The target is an ACB domain-containing protein from Dothideomycetidae.

Target sequence: MTSALTCILAPHPTNNAKPKQHKVPRPFTHHSTTITNKPQRHFNMVAEQSAEFTKAVEDSRKLKAKPSDDELLKLYGLFKQGTQDPPFEESKVPGTFEFKEKAKRAAWQKIVDEGVTPADAQARYVSLVNELKEKHGYEG

Starting nanobody, numbered sequentially like the target: QVQLQESGGGLVQAGGSLRLSCAASGSDVNPLQWTWYRQAPGKQREWVATMHPLDMIEYASSVEGRFTLSRDNAKNTVYLQMNSLKPEDTAVYYCNLLGSRGEYWGQGTQVTVSS

All structures and effects described here come from computation, not from experiment.

The first trial applies L54S/M56A/I57S/E103D to the starting nanobody, the initial baseline. The predicted effect is strongly negative, with no reliable binding mode. In the baseline's CDR2, L54 packs against target S60 and L72, and M56 against target L72, Y76 and K104. Shortening them probably removes useful nonpolar surface, although the four replacements are not separated.

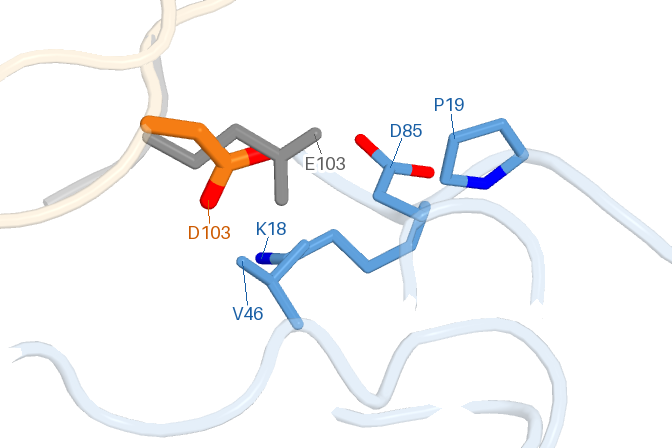
E103D overlaid on the baseline pose near target V46 and D85, with the old side chain gray, the new one orange and target residues blue. Only one of the repeated predictions is pictured each time, with dashes for its possible hydrogen bonds; some don't hold up in repeat predictions, and the text doesn't count them.

Trial 2 introduces N30I/H52D/L54N/I57T, and the modelled interface improves. In CDR1, position 30 trades a hydrogen bond to the target's T54 backbone for packing on target T54 and E58. In CDR2, D52 lies against target F79, where histidine met Y76 and K80. Binder N54 hydrogen-bonds to target S60 while still touching L72, and T57 keeps the backbone bond to target K104. The pose shifts and no single replacement can be credited, but all four enter the baseline.

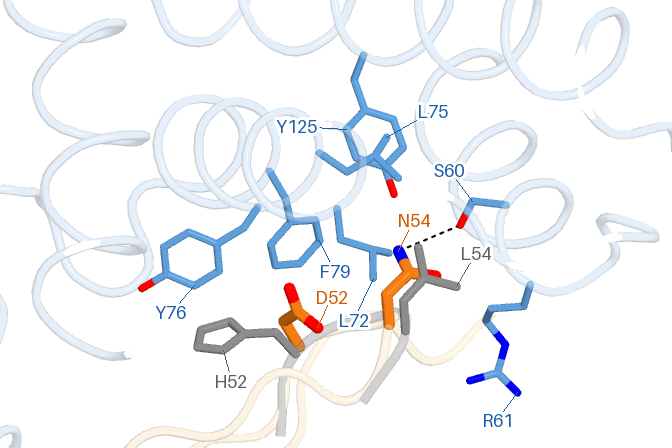
L54N and H52D with target S60, L72, Y76 and F79.

With Q33->K in trial 3, predicted affinity is lower. This CDR1 residue gains a salt bridge with target D85 but gives up its hydrogen bond to target K80. As the pose moves, framework residues W47 and E64 lose contact with target K92. A neutral amide may better suit a site flanked by opposite charges, and glutamine stays.

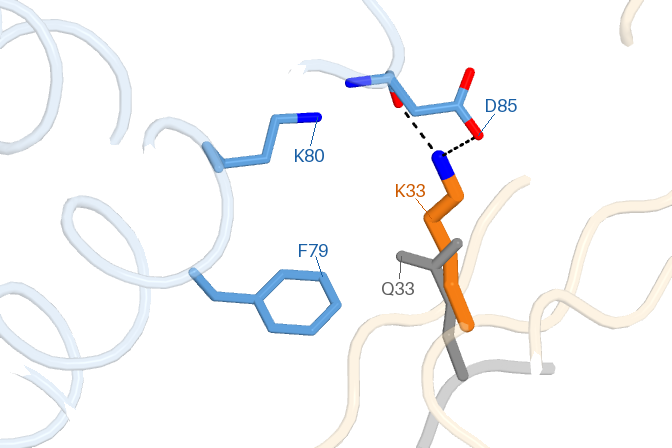
Q33K with target F79, K80 and D85.

Trial 4 tests T57->A/G99->R. The modelled interface deteriorates sharply, and the baseline stands. Binder A57 retains the backbone bond to target K104, while R99 in CDR3 only grazes target Q49, as glycine did. These contacts do not explain the result, though the altered pose separates binder L32 from target T54 and binder N54 from target L72.

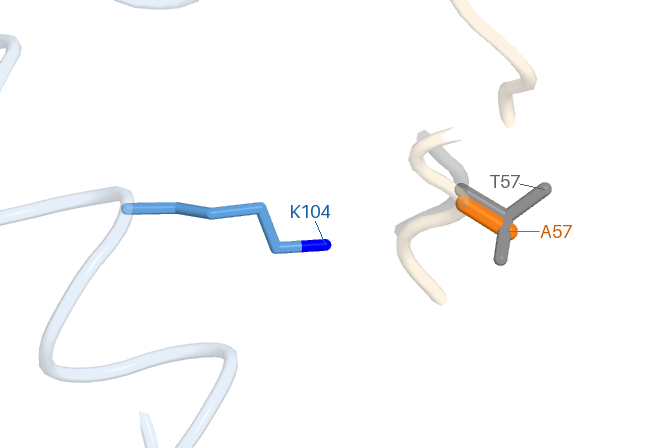
T57A beside target K104.

In trial 5, the binder's CDR2 receives E58->D, and the predicted effect is positive. Aspartate preserves the hydrogen bond and packing with target Y76 and adds a salt bridge to target K104. The shorter side chain seems to place its charge more usefully, despite coming near the acidic target E101. D58 is carried forward.

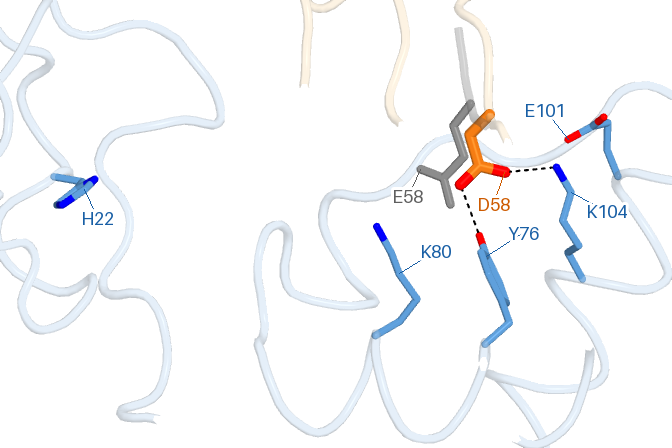
E58D among target Y76, K80, E101 and K104.

Trial 6 combines I30R/P31R/L32P/L98Y. Predicted affinity is much lower, and the complex cannot be modelled with confidence. Baseline I30 and L32 cover the target helix around T54, with L32 also reaching target Q49 and F79, while L98 rests on target V46 and T83. Arginines and a relocated proline plausibly disrupt CDR1 packing, but the tyrosine may contribute too. None is retained.

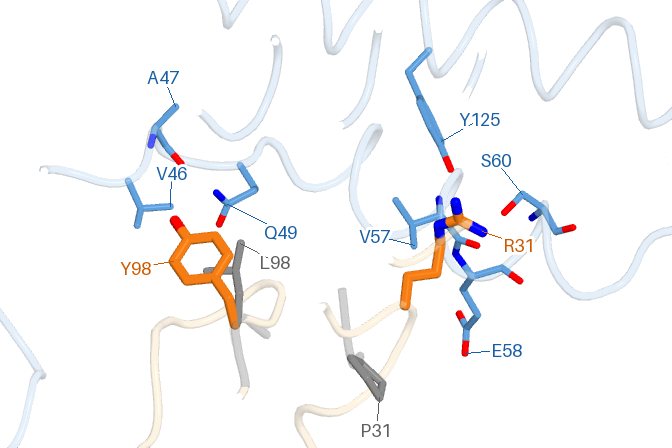
L98Y and P31R overlaid on the baseline pose near target V46, Q49, V57 and E58.

For L32->I/D58->I in trial 7, the predicted effect is strongly negative, and no dependable pose emerges. Isoleucine branches closer to the backbone than leucine, which may spoil the fit at position 32 against target V57 and F79. At binder position 58, it can supply neither the hydrogen bond to target Y76 nor the charge that pairs with K104. The baseline is unchanged.

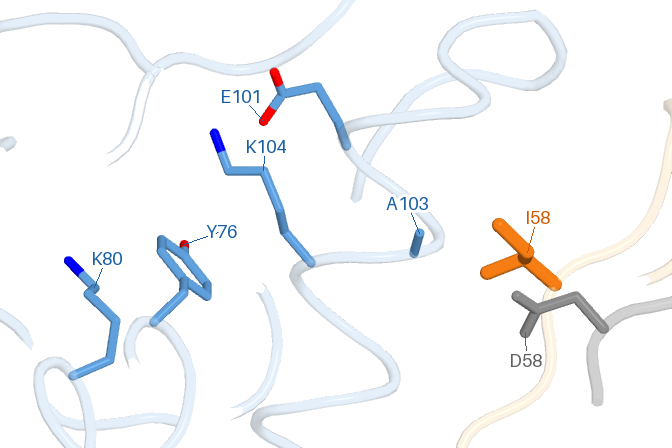
D58I with target Y76, K80, E101 and K104.

Trial 8 makes the single replacement L32->Y, and the modelled interface deteriorates markedly. Tyrosine still packs on target T54, V57 and F79 but loses Q49. In the shifted pose, binder D52 leaves target F79, D58 stops packing on target Y76, and P53 loses its backbone bond to target R61. The ring appears too bulky to fit without disturbing CDR2, so leucine remains.

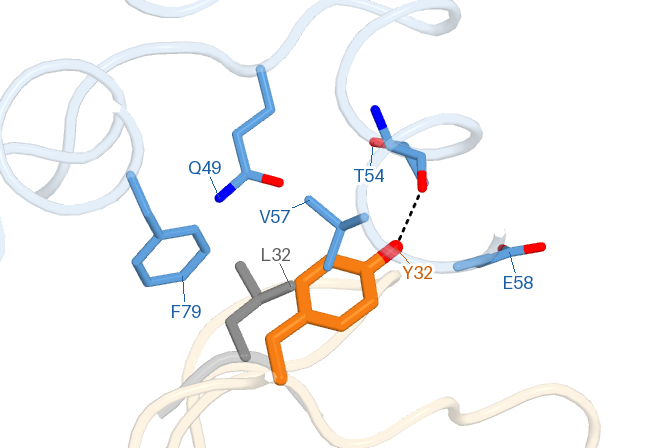
L32Y with target Q49, T54, V57 and F79.

Trial 9 brings D52->E/T57->V into CDR2. Predicted affinity is far lower, with no trustworthy placement of the nanobody, and the pair is dropped. Baseline D52 sits against target Y76 and F79, where a longer acid may not fit. Valine removes the hydroxyl at binder position 57, although that residue bonds to target K104 through its backbone. Either replacement could be responsible.

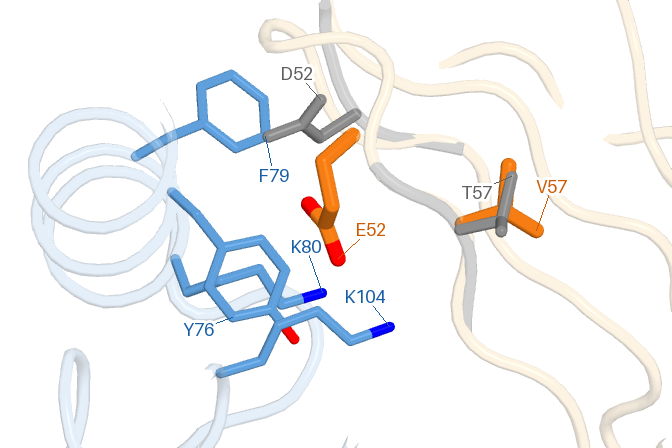
D52E and T57V overlaid on the baseline pose near target Y76, F79, K80 and K104.

Trial 10 changes CDR3 with R101->K/E103->Y, and the modelled interface improves. Binder position 101 makes no persistent target contact before or after. At position 103, an acid close to target D85 gives way to a tyrosine that hydrogen-bonds to D85 and packs on target V46. Exchanging repulsion for attraction is the likely explanation, though it is not tested alone. Both replacements join the baseline.

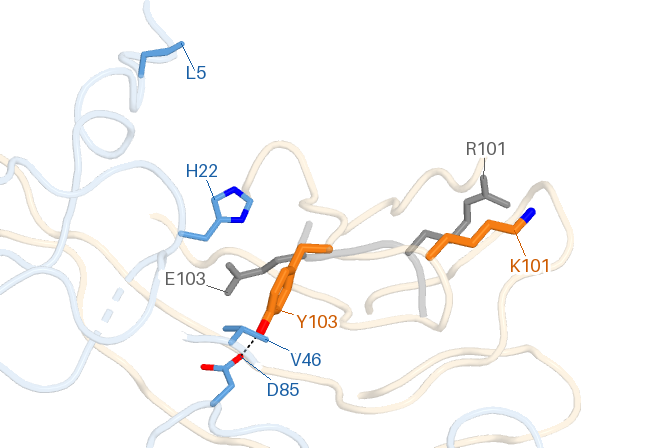
E103Y and R101K with target H22, V46 and D85.

The replacements in trial 11 are I30L/T57V/D58E/L98S. Their predicted effect is negative. Binder L30 adds contact with target V57, and the backbone bond from binder position 57 survives. However, binder E58 keeps the salt bridge to target K80 without the one that baseline D58 also makes to K104, and S98 forfeits packing on target T83. These losses may outweigh the gains, and the baseline holds.

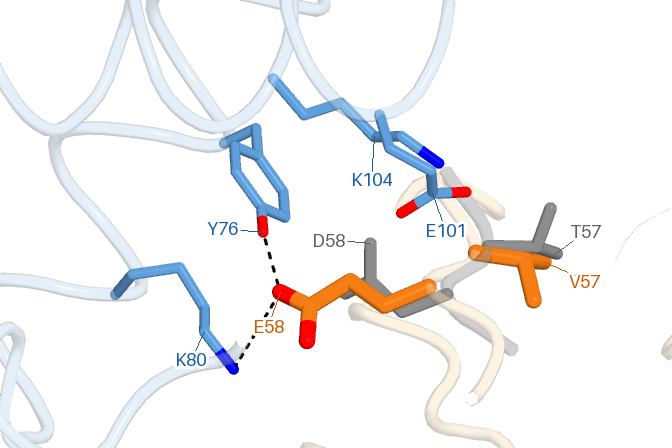
D58E and T57V with target Y76, K80, E101 and K104.

Under Q33->W/S100->H in trial 12, the modelled interface deteriorates severely, leaving no credible pose. Baseline Q33 packs on target F79 and hydrogen-bonds to the side chain and backbone of D85, while S100 lies against target T54. Rings may crowd either site, and tryptophan is unlikely to reproduce the amide's bonding. Neither is kept.

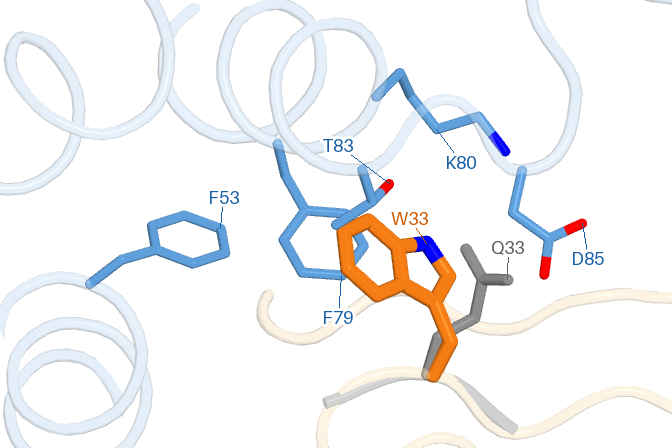
Q33W overlaid on the baseline pose near target F79, K80, T83 and D85.

Trial 13 examines S100->T alone. Predicted affinity is lower. Threonine still touches target T54, but binder I30 no longer does, and Q33 loses its bond to the target's D85 backbone. Even an extra methyl group in CDR3 seems enough to displace CDR1, so serine is retained.

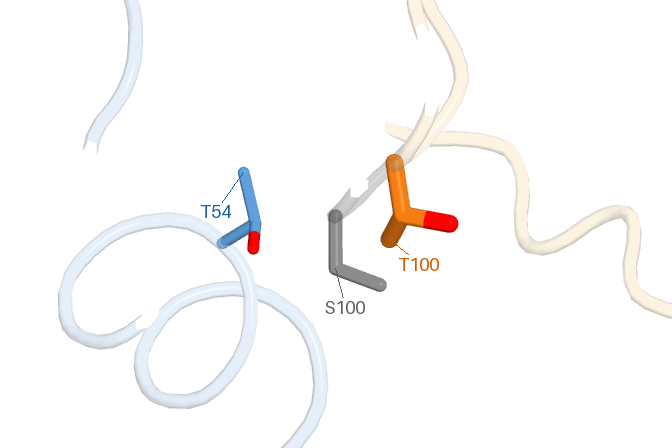
S100T beside target T54.

With N54->L/G99->S in trial 14, the predicted effect is strongly negative. Restoring the binder's original leucine removes the hydrogen bond to target S60 and the packing on L72, while S99 merely brushes target Q49. Binder M56 also parts from target L73, and Y103 from target V46. The result is consistent with a preference for asparagine at position 54, but the loop may also depend on glycine's flexibility at 99. The baseline keeps both.

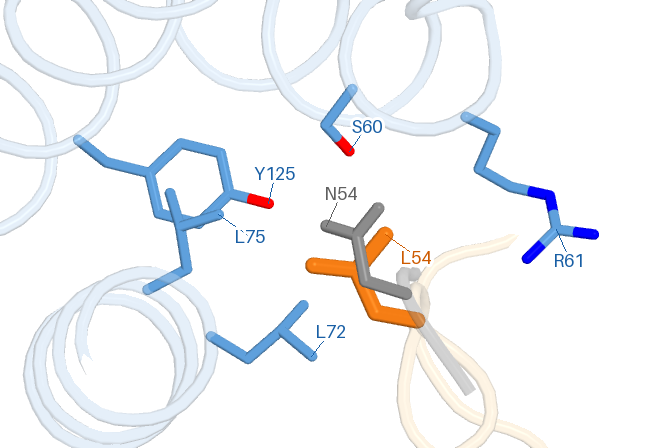
N54L with target S60, R61 and L72.

Trial 15 introduces I30->D/Y103->G. Predicted affinity is far lower, no convincing complex is obtained, and the baseline stays. Aspartate would put a negative charge where isoleucine packs on the target's T54 and acidic E58. Glycine removes the side chain that reaches target V46 and D85. Both are plausible causes.

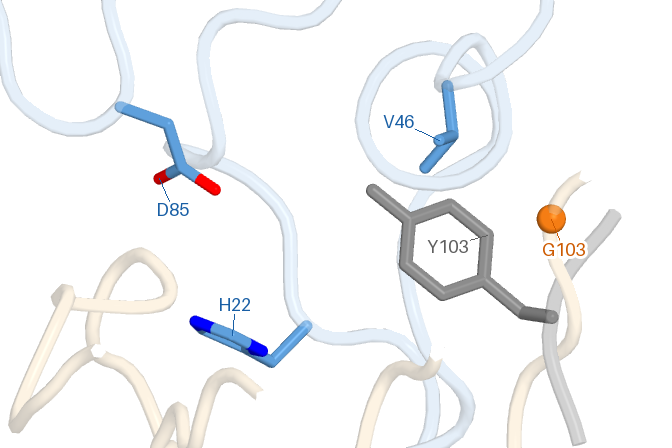
Y103G with target H22, V46 and D85.

In trial 16, D58->Y/Y103->L makes the modelled interface deteriorate greatly, with no well-defined pose. Tyrosine at binder position 58 cannot form aspartate's salt bridges to target K80 and K104, and leucine at 103 cannot hydrogen-bond to target D85. The loss of these polar interactions probably contributes, and the pair is discarded.

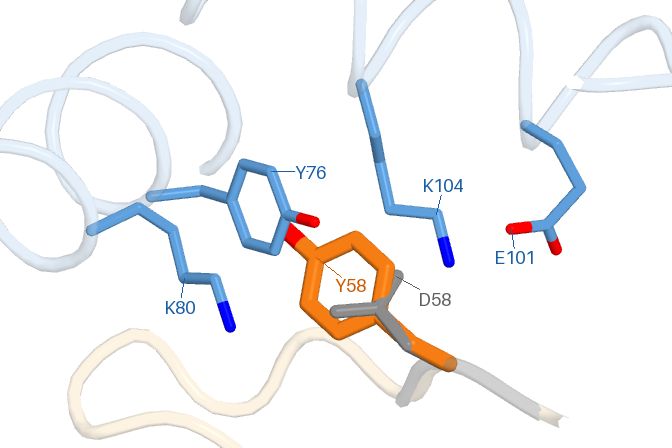
D58Y overlaid on the baseline pose near target Y76, K80, E101 and K104.

The best design is the baseline established in trial 10, carrying N30I/H52D/L54N/I57T/E58D/R101K/E103Y. Its interface is modelled with confidence, and its predicted affinity is much higher than that of the starting nanobody.

Final sequence: QVQLQESGGGLVQAGGSLRLSCAASGSDVIPLQWTWYRQAPGKQREWVATMDPNDMTDYASSVEGRFTLSRDNAKNTVYLQMNSLKPEDTAVYYCNLLGSKGYYWGQGTQVTVSS

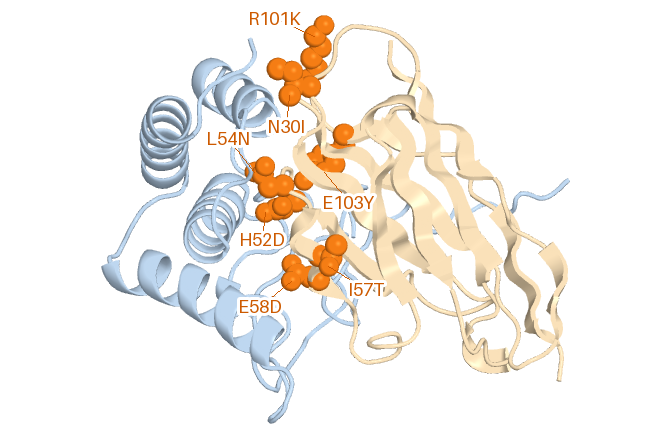
The final complex, with the target pale blue, the binder pale orange and the side chains that differ from the start as orange spheres.

For this target, the predictions favor moderately sized nonpolar side chains on the patch around its T54, V57 and F79, supplied by binder I30, L32 and P53. Binder M56 similarly covers target L73 and Y76. Polar groups are favored around these patches: a short acid at binder position 58 for target Y76, K80 and K104, and a neutral amide at 33 for target D85. Binder Y103 pairs a ring for target V46 with a hydroxyl for D85, N54 bonds to target S60, and D52 lies against target F79. Support for I30, D52, N54, T57 and Y103 comes only from combined replacements.

Single replacements argue against an aromatic ring at binder position 32, lysine at 33, a longer acid at 58 and even slight enlargement of S100. Less directly, the predictions disfavor stripping down CDR2 side chains, replacing binder G99, and placing acids beside the target's E58 or D85.